# Shaping a minibinder for an Anopheles cruzii dehydratase

The target was ATP-dependent (S)-NAD(P)H-hydrate dehydratase from Anopheles cruzii.

Target sequence, possibly one domain of the protein: MSSENKSPLLERARNIVPHLETDRHKGQAGRIGIVGGSLEYTGAPYFAAISALKVGADLVHVFCPQAAAQVIKSYSPELIVHPLLDSNNAIMQIEPWLERLHVLVIGPGLGRDRLILQTVAELIRICR

Starting minibinder: SKIEEAIEAFEKAVERAEENFENYEDKIDPKTIKDRAVLIALLAEAIALEELFAKFEKIADGGDDDDSEEELEKIFEEFENFDFLIIPL

This is the structural model for those sequences.
């Protein structure tokens, strides 16, 4: 694949940009939660989060393991980073935040840690 | 090659991202806050994948030293792990 080819995905994204450029007020564009990150993979959750801010999200929260939190926060202080995915009471601590959010994005950089994946599976069940 | 493996992983990541667009793009009323948040998530996915691909391109153009091979392996894994599940709340 050459760097000069245009991606069909970018063309689809471009088609939805005009819908987001209408009048906006704080709290009117959405509050986004990203569930992701691992010791090895901190870039993907950061790219997801900062891209959401760039296109107009009001607030972006990142729910990640403790090992990823400081790195992700160091990429951008604009992100609200919660090092809760591997905490003892993860679901109880995360669930109240979900009431403030409009969409949850799960997956970026999650890795394969069994306990973290179990917590994520429970979050998915709760959010359905 | 590692470059070819990364390209294949990128193409699979693009396919997964396109499925998210197909699931939502015709079901969205952008005047509601909740549906605008879904549109933002879809757009953020596309932009994030584009940024990750741009990083890959710089690594692929930057040469063949030991750091470049480690970076290629890392970027391949980032493409493999690029899979957004979008859940409206």
């Amino acid at each position: 694949m050459s760097s000069e080819n245009k991606s069909p995905l970018l063309e689809r994204a471009r088609n939805i940009v005009p819908h987001l450029e209408t009048d906006r007020h704080k709290g009117q564009a959405g509050r986004i939660g990203i569930v992701g990150g691992s010791l090895e993979y901190t870039g993907a959750p950061y790219f997801a989060a900062i891209s959401a801010l760039k296109v107009g999200a009001d607030l972006v929260h990142v729910f990640c393991p403790q090992a990823a939190a400081q790195v992700i926060k160091s990429y951008s202080p604009e992100l609200i980073v919660h090092p809760l995915l591997d905490s003892n009471n993860a679901i109880m601590q995360i669930e109240p935040w979900l009431e403030r959010l409009h969409v949850l994005v799960i997956g970026p950089g999650l890795g394969r840690d069994r306990l973290i994946l179990q917590t994520v599976a429970e979050l998915i069940r709760i959010c359905r | 090659s590692k470059i070819e493996e990364a390209i294949e992983a990128f193409e699979k990541a693009v396919e997964r991202a396109e499925e998210n667009f197909e699931n939502y793009e015709d079901k969205i009323d952008p005047k509601t806050i909740k549906d605008r948040a879904v549109l933002i998530a879809l757009l953020a996915e596309a932009i994030a994948l584009e940024e990750l691909f741009a990083k890959f391109e710089k690594i692929a153009d930057g040469g063949d030293d030991d750091d470049s091979e480690e970076e290629l392996e890392k970027i391949f894994e980032e493409f493999e792990n690029f899979d957004f599940l979008i859940i409206p709340l």

All structures here were modelled, and all effects on binding were computed from them rather than measured.

## 1. L43Q/N81Q

L43Q/N81Q was predicted to strengthen binding. On the binder's second helix, Q43 kept leucine's contacts with target V17 and V55 but lost target A13. On the third helix, Q81 packed against target Y41, which asparagine had only grazed. Glutamine's extra carbon may have supplied the reach, though neither replacement was tested alone. Both entered the parent sequence.

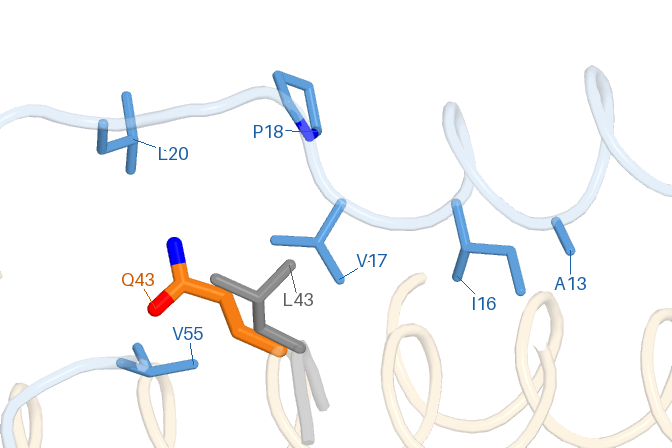
L43Q near target A13, V17 and V55, with the old side chain in gray, the new one in orange and target residues in blue. These views use one predicted model apiece and draw its polar contacts as dashes; the text goes by what most predictions agree on, which may be fewer bonds.

## 2. A37M/E51Q

This pair of second-helix replacements was also predicted to bind better. A37 had touched only target V103, whereas M37 spread across target G30, R31, I32, A57, H102 and V103. A long, flexible side chain plausibly filled space that alanine left empty. Q51 stayed against target F47 and traded glutamate's salt bridge with target K54 for a hydrogen bond to target S51. Both were carried forward.

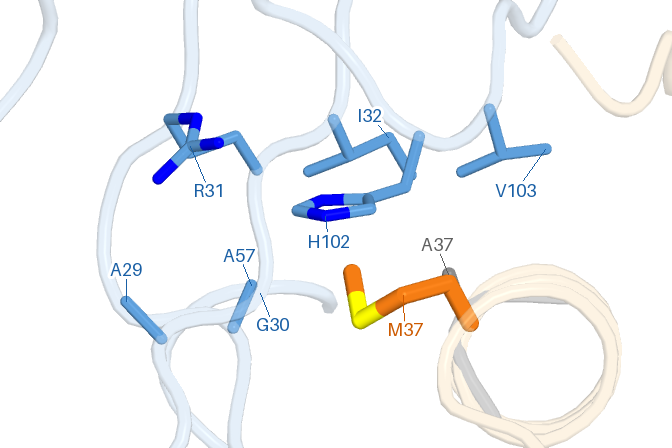
A37M among target G30, R31, I32, A57, H102 and V103.

## 3. E15H/A48M/Q51L/I87T

Together, these replacements were predicted to weaken binding. H15, on the first helix, lost the salt bridge to target R12, and L51 lost the hydrogen bond to target S51. In the binder's strand, T87 kept its backbone bond to target L104 but no longer reached target I124. M48 added packing on target A44 and A48, apparently too little to compensate. The parent sequence stayed.

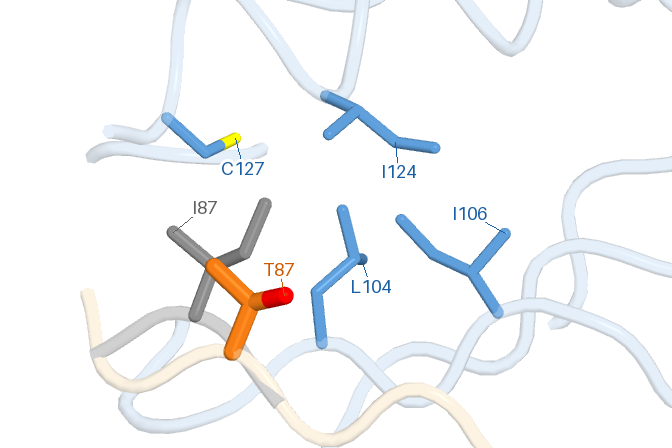
I87T beside target L104, I124 and C127.

## 4. V14L/A60V

V14L/A60V left predicted binding about the same and was not kept. L14 covered the same target residues as valine had, R12, A13 and I16, while V60 found no steady partner. The binder's E11 and E15 lost their salt bridges to target R12, so those looked dispensable in this candidate.

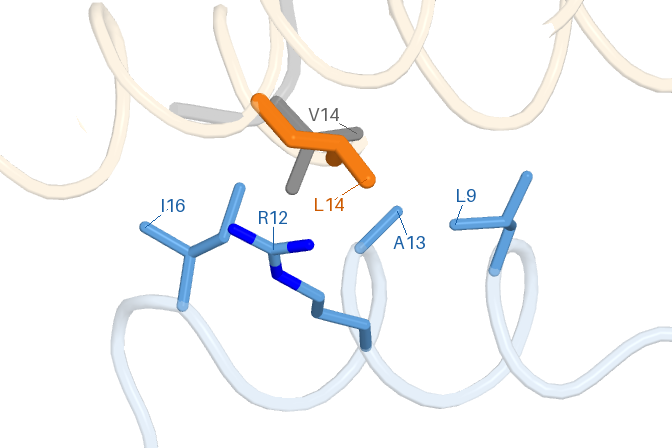
V14L facing target R12, A13 and I16.

## 5. R36E/I86H

The R36E/I86H candidate was predicted to bind worse and was dropped. Both positions actually gained contacts: E36 met target R24 and hydrogen-bonded to target H25, and H86 packed on target V105. However, the binder's M37 lost target R31 and V103, and its L52 lost target F47. The new contacts may have come at the expense of more useful packing.

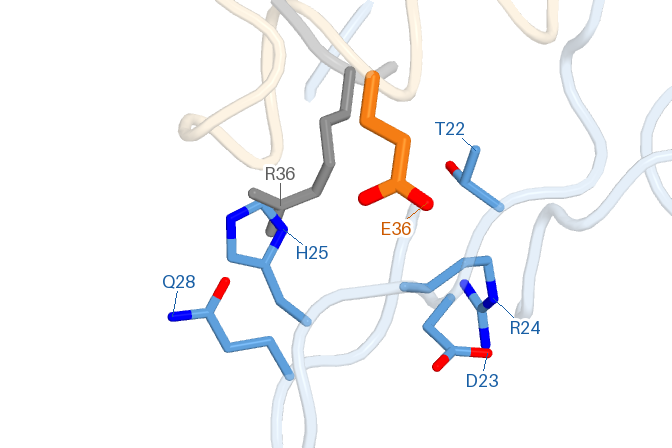
R36E near target R24, H25 and Q28.

## 6. F53Y/L85I

Predicted binding hardly moved with F53Y/L85I, so the parent sequence remained. Y53 kept target L10 but lost target K6. In the strand, I85 lost target I124 while preserving both packing and a backbone hydrogen bond with target I106. Such backbone pairing can survive a change of side chain, which may explain the tolerance.

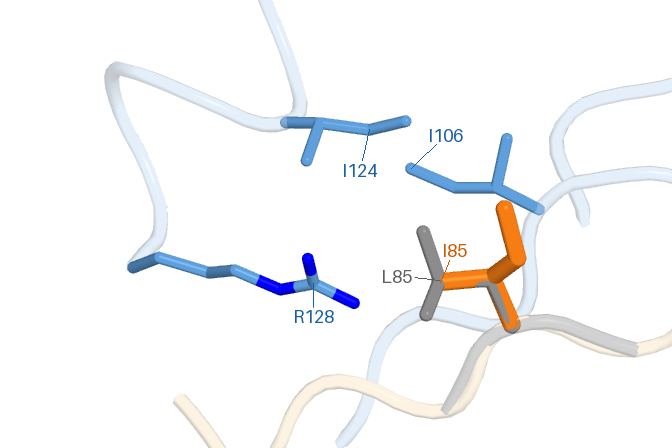
L85I beside target I106 and I124.

## 7. A17V/D61K/E77S/F82L

This combination was predicted to weaken binding greatly and was discarded. V17 lost alanine's contact with target I16, and neighboring first-helix residues lost contacts with target R12 and A13. The short S77 scarcely reached target Y41, where glutamate had packed. L82 still touched target A44, and K61 had no steady partner. The cost may have arisen in either the first or the third helix.

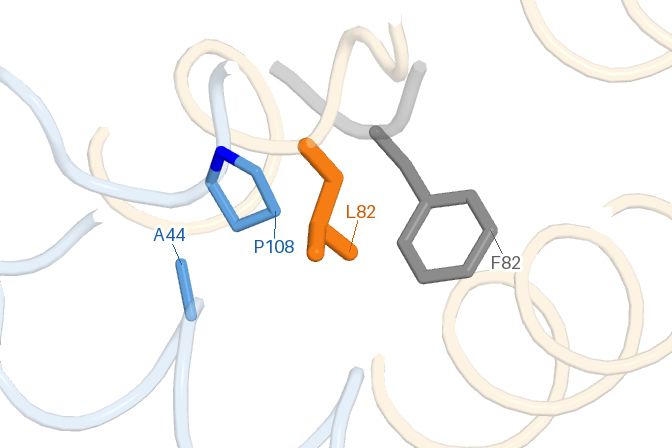
F82L near target A44 and P108.

## 8. I40L/L85V

With I40L/L85V, predicted binding was essentially unchanged, and neither was retained. L40 kept target V55 and G56 and added target A52 and A57, while the binder's M37 lost A57, suggesting that packing was merely redistributed. V85 behaved like I85, holding target I106 and giving up target I124.

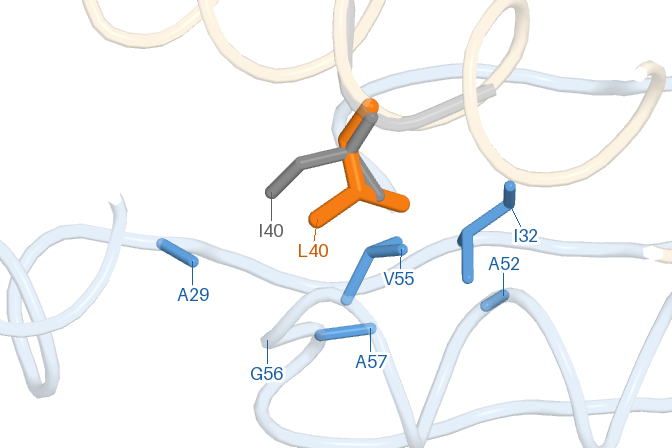
I40L among target A52, V55, G56 and A57.

## 9. A46W/L49W/K55I/L89E

These replacements were predicted to bind far worse and were set aside. The complex could not be modelled reliably, so any explanation rests on the parent sequence. There, the terminal L89 nestled among target L98, L101, H102, V103, L104 and C127, a largely hydrophobic site ill suited to glutamate's charge. A46 and L49 lay near target I16, where tryptophans may not have fitted. K55 had only brushed target F47.

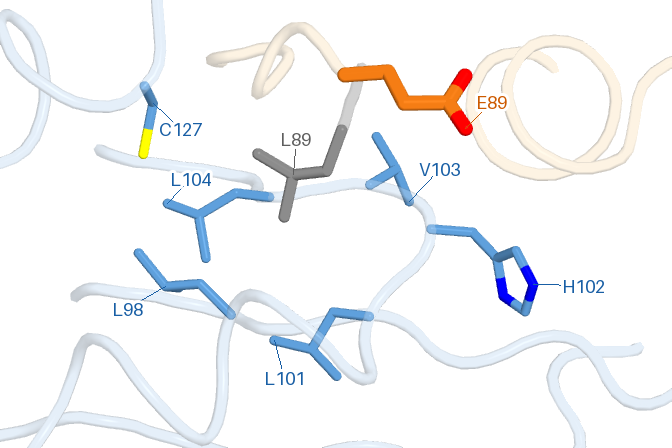
L89E laid onto the parent sequence's pose, among target L98, L101, H102, V103, L104 and C127.

## 10. F21Y/I47Q/E50I/D66E

F21Y/I47Q/E50I/D66E was predicted to strengthen binding. On the second helix, I50 gave up glutamate's salt bridge to target R14 but packed on target L10, A13 and R14. Hydrophobic coverage may have been worth more there than a charge pair. Q47 only skimmed target S51, where isoleucine had packed. Y21 kept target V17 and P18, and position 66 remained without a steady partner. Position 50 offered a plausible explanation, but all four replacements entered the parent sequence together.

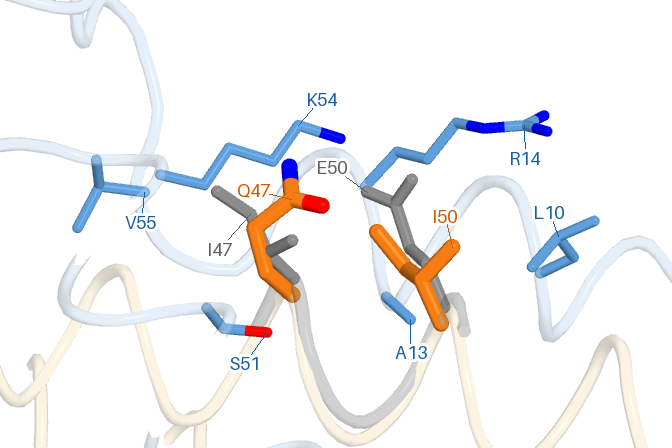
E50I and I47Q near target L10, A13, R14, S51, K54 and V55.

## 11. Y21F/Q51G

Y21F/Q51G made no clear difference to predicted binding and was not adopted. F21 packed on target V17 and P18 just as tyrosine had, suggesting that the hydroxyl mattered little. G51 gave up most of the contact with target F47, so glutamine did not appear essential there.

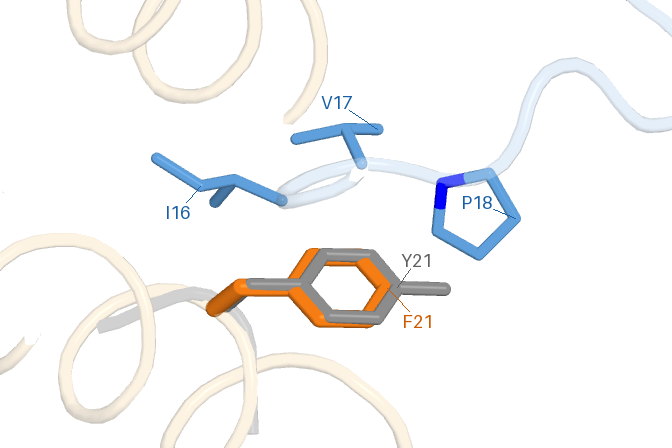
Y21F against target V17 and P18.

## 12. A17F/A44I

Enlarging two alanines through A17F/A44I was predicted to weaken binding sharply. The binder shifted on the target. F17 met target L20 instead of I16, while I44 added target A48 to its contacts with target S51 and A52. The first helix also changed partners, with V14 losing target R12. One or both larger side chains probably could not fit the earlier arrangement. The parent sequence stood.

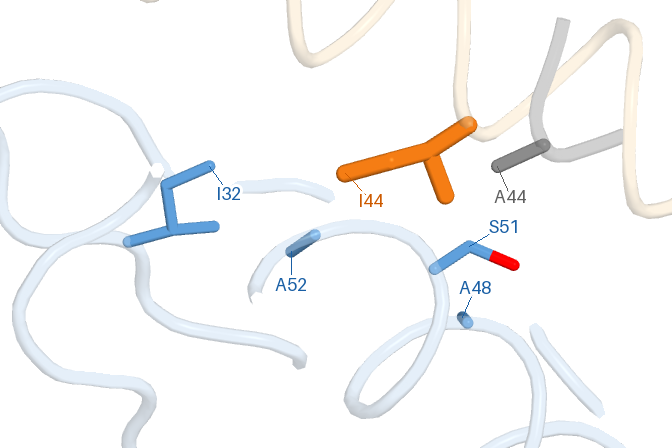
A44I facing target A48, S51 and A52.

## 13. A17V/Q51E/K74L/E78D

This candidate was predicted to bind much worse and went no further. The shorter D78 lost glutamate's packing on target Y41 and its hydrogen bond to the backbone of target A44. E51 regained the salt bridge to target K54 but left target F47, and L74 made no steady contact. V17 touched target I16 this time, although the binder's V14 lost it. Every replacement of A17 accompanied a large predicted loss, but always alongside other changes.

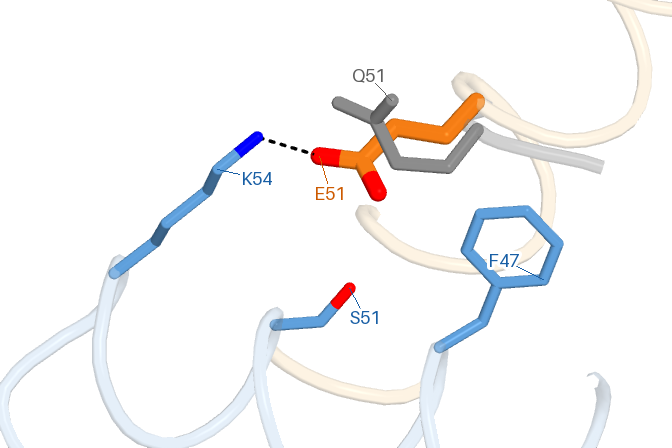
Q51E near target F47, S51 and K54.

## 14. Q43L/F53Y

A large weakening of binding was predicted for Q43L/F53Y, and it was rejected. L43 kept target V55 but lost target L20, Y53 lost target L10, and the first helix shed contacts with target L9, R12 and I16. F53Y had been tolerated in candidate 6, which cast suspicion on the return to leucine. That would agree with candidate 1, although the surrounding sequence differed.

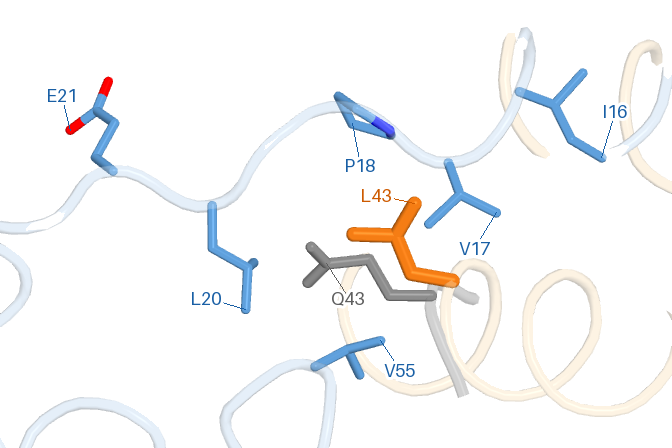
Q43L near target V17, L20 and V55.

## 15. T32S/A60V

T32S/A60V was predicted to bind worse, leaving the parent sequence in place. Loop position 32 had no steady target contact before or after, and V60 only grazed target M1. Elsewhere, the first helix lost a salt bridge to target R12 and packing on target A13 and I16. Contacts at the replaced positions did not explain the result.

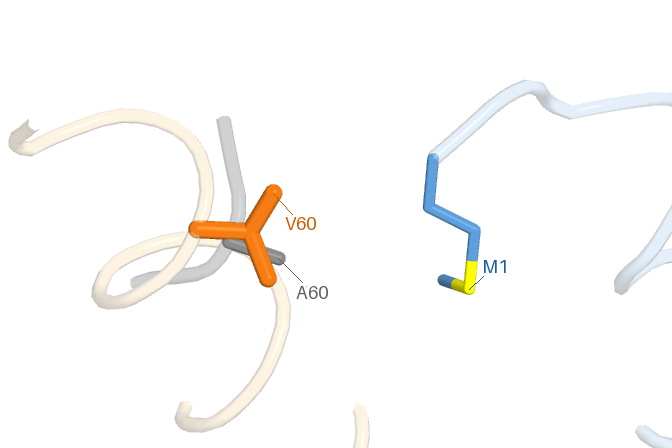
A60V near target M1.

## 16. F10E/I86L

F10E/I86L was predicted to weaken binding considerably and was not kept. E10 still touched target L9, but placed a charge where an aromatic ring had met that hydrophobic side chain. Further along the helix, V14 and A17 both lost target I16. L86 gained packing on target V105, as H86 had in candidate 5, and again that contact came with no overall predicted benefit.

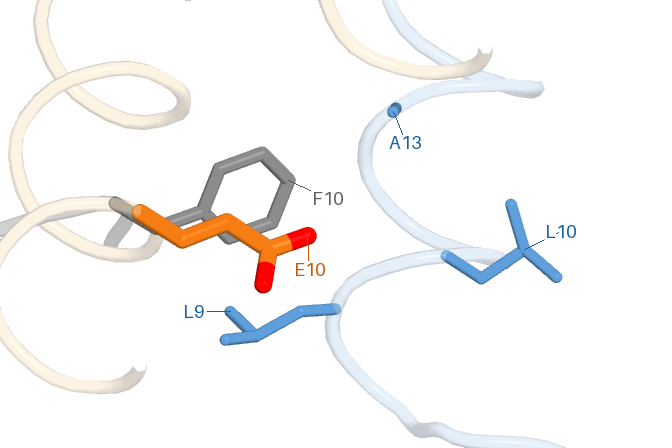
F10E beside target L9, L10 and A13.

## 17. V38L/E57Y

The V38L/E57Y pair was predicted to bind far worse and was passed over. L38, like valine, hardly reached target V103. Y57 replaced glutamate's salt bridge to target K6 with packing and a hydrogen bond to that residue's backbone, while the binder's D61 took over the salt bridge. The binder's E77 lost its hydrogen bond to target Y41. These modest changes did not readily account for so large a decline.

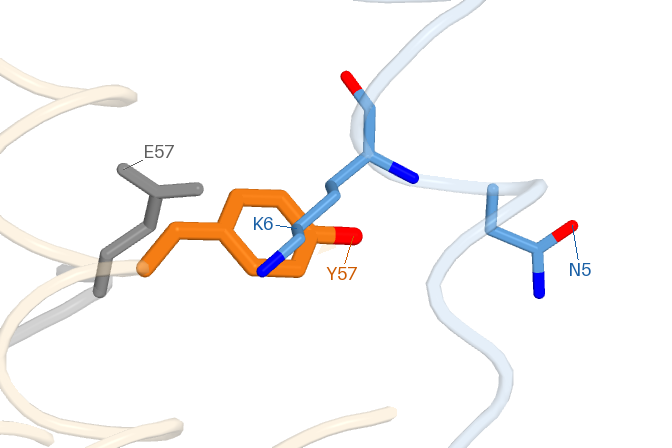
E57Y near target N5 and K6.

## 18. I33T/K34F/L39N/D61Y

These second-helix replacements were predicted to weaken binding greatly and were not carried forward. T33 largely lost isoleucine's packing on target H102, and N39 put a polar amide against target L20. Neither F34 nor Y61 found a steady partner, and the binder's M37 lost target I32. The candidate probably sacrificed useful hydrophobic packing while adding rings with little to rest on.

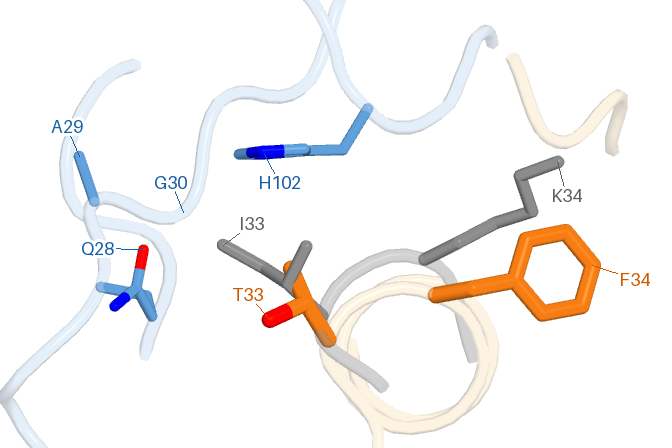
I33T and K34F near target Q28, G30 and H102.

## What the predictions favor

Candidate 10 was the best overall, carrying F21Y/A37M/L43Q/I47Q/E50I/E51Q/D66E/N81Q. It was predicted to bind far better than the starting design, with a confidently modelled interface.

Final sequence: SKIEEAIEAFEKAVERAEENYENYEDKIDPKTIKDRMVLIALQAEAQALIQLFAKFEKIADGGDDEDSEEELEKIFEEFEQFDFLIIPL

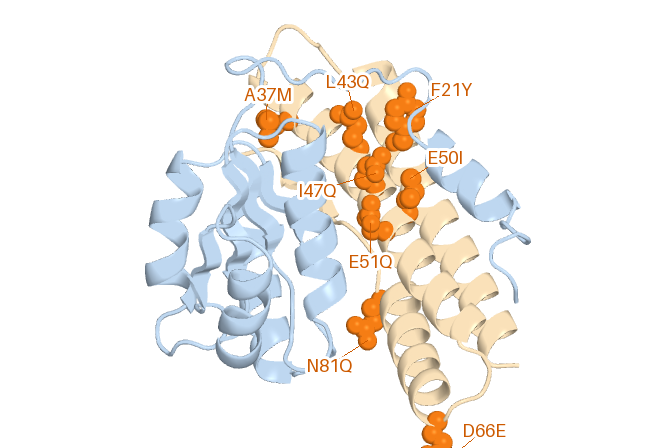
The final complex, with the target in pale blue, the binder in pale orange and side chains that differ from the start as orange spheres.

Because replacements came in groups, these preferences are inferences. Along the binder's second helix, the predictions favored a long hydrophobic M37 reaching target I32 and V103, Q43 beside target L20 and V55, and hydrophobic I50 against target L10, A13 and R14. On the first helix, they favored nonpolar F10 and V14 over target L9, A13 and I16, and either aromatic residue tried at position 21.

Near target Y41, the preferred binder side chains were long and polar: E77, E78 and Q81. The binder's strand paired with target L104 and I106 through its backbone, accepting leucine, isoleucine or valine at position 85. Hydrophobic I87 and L89 packed near target C127.

The predictions argued against enlarging the binder's A17, A44 or A46, introducing charge at F10 or L89, shortening E77 or E78, and making I33 or L39 polar. They favored preserving these close fits over adding contacts at the cost of existing packing.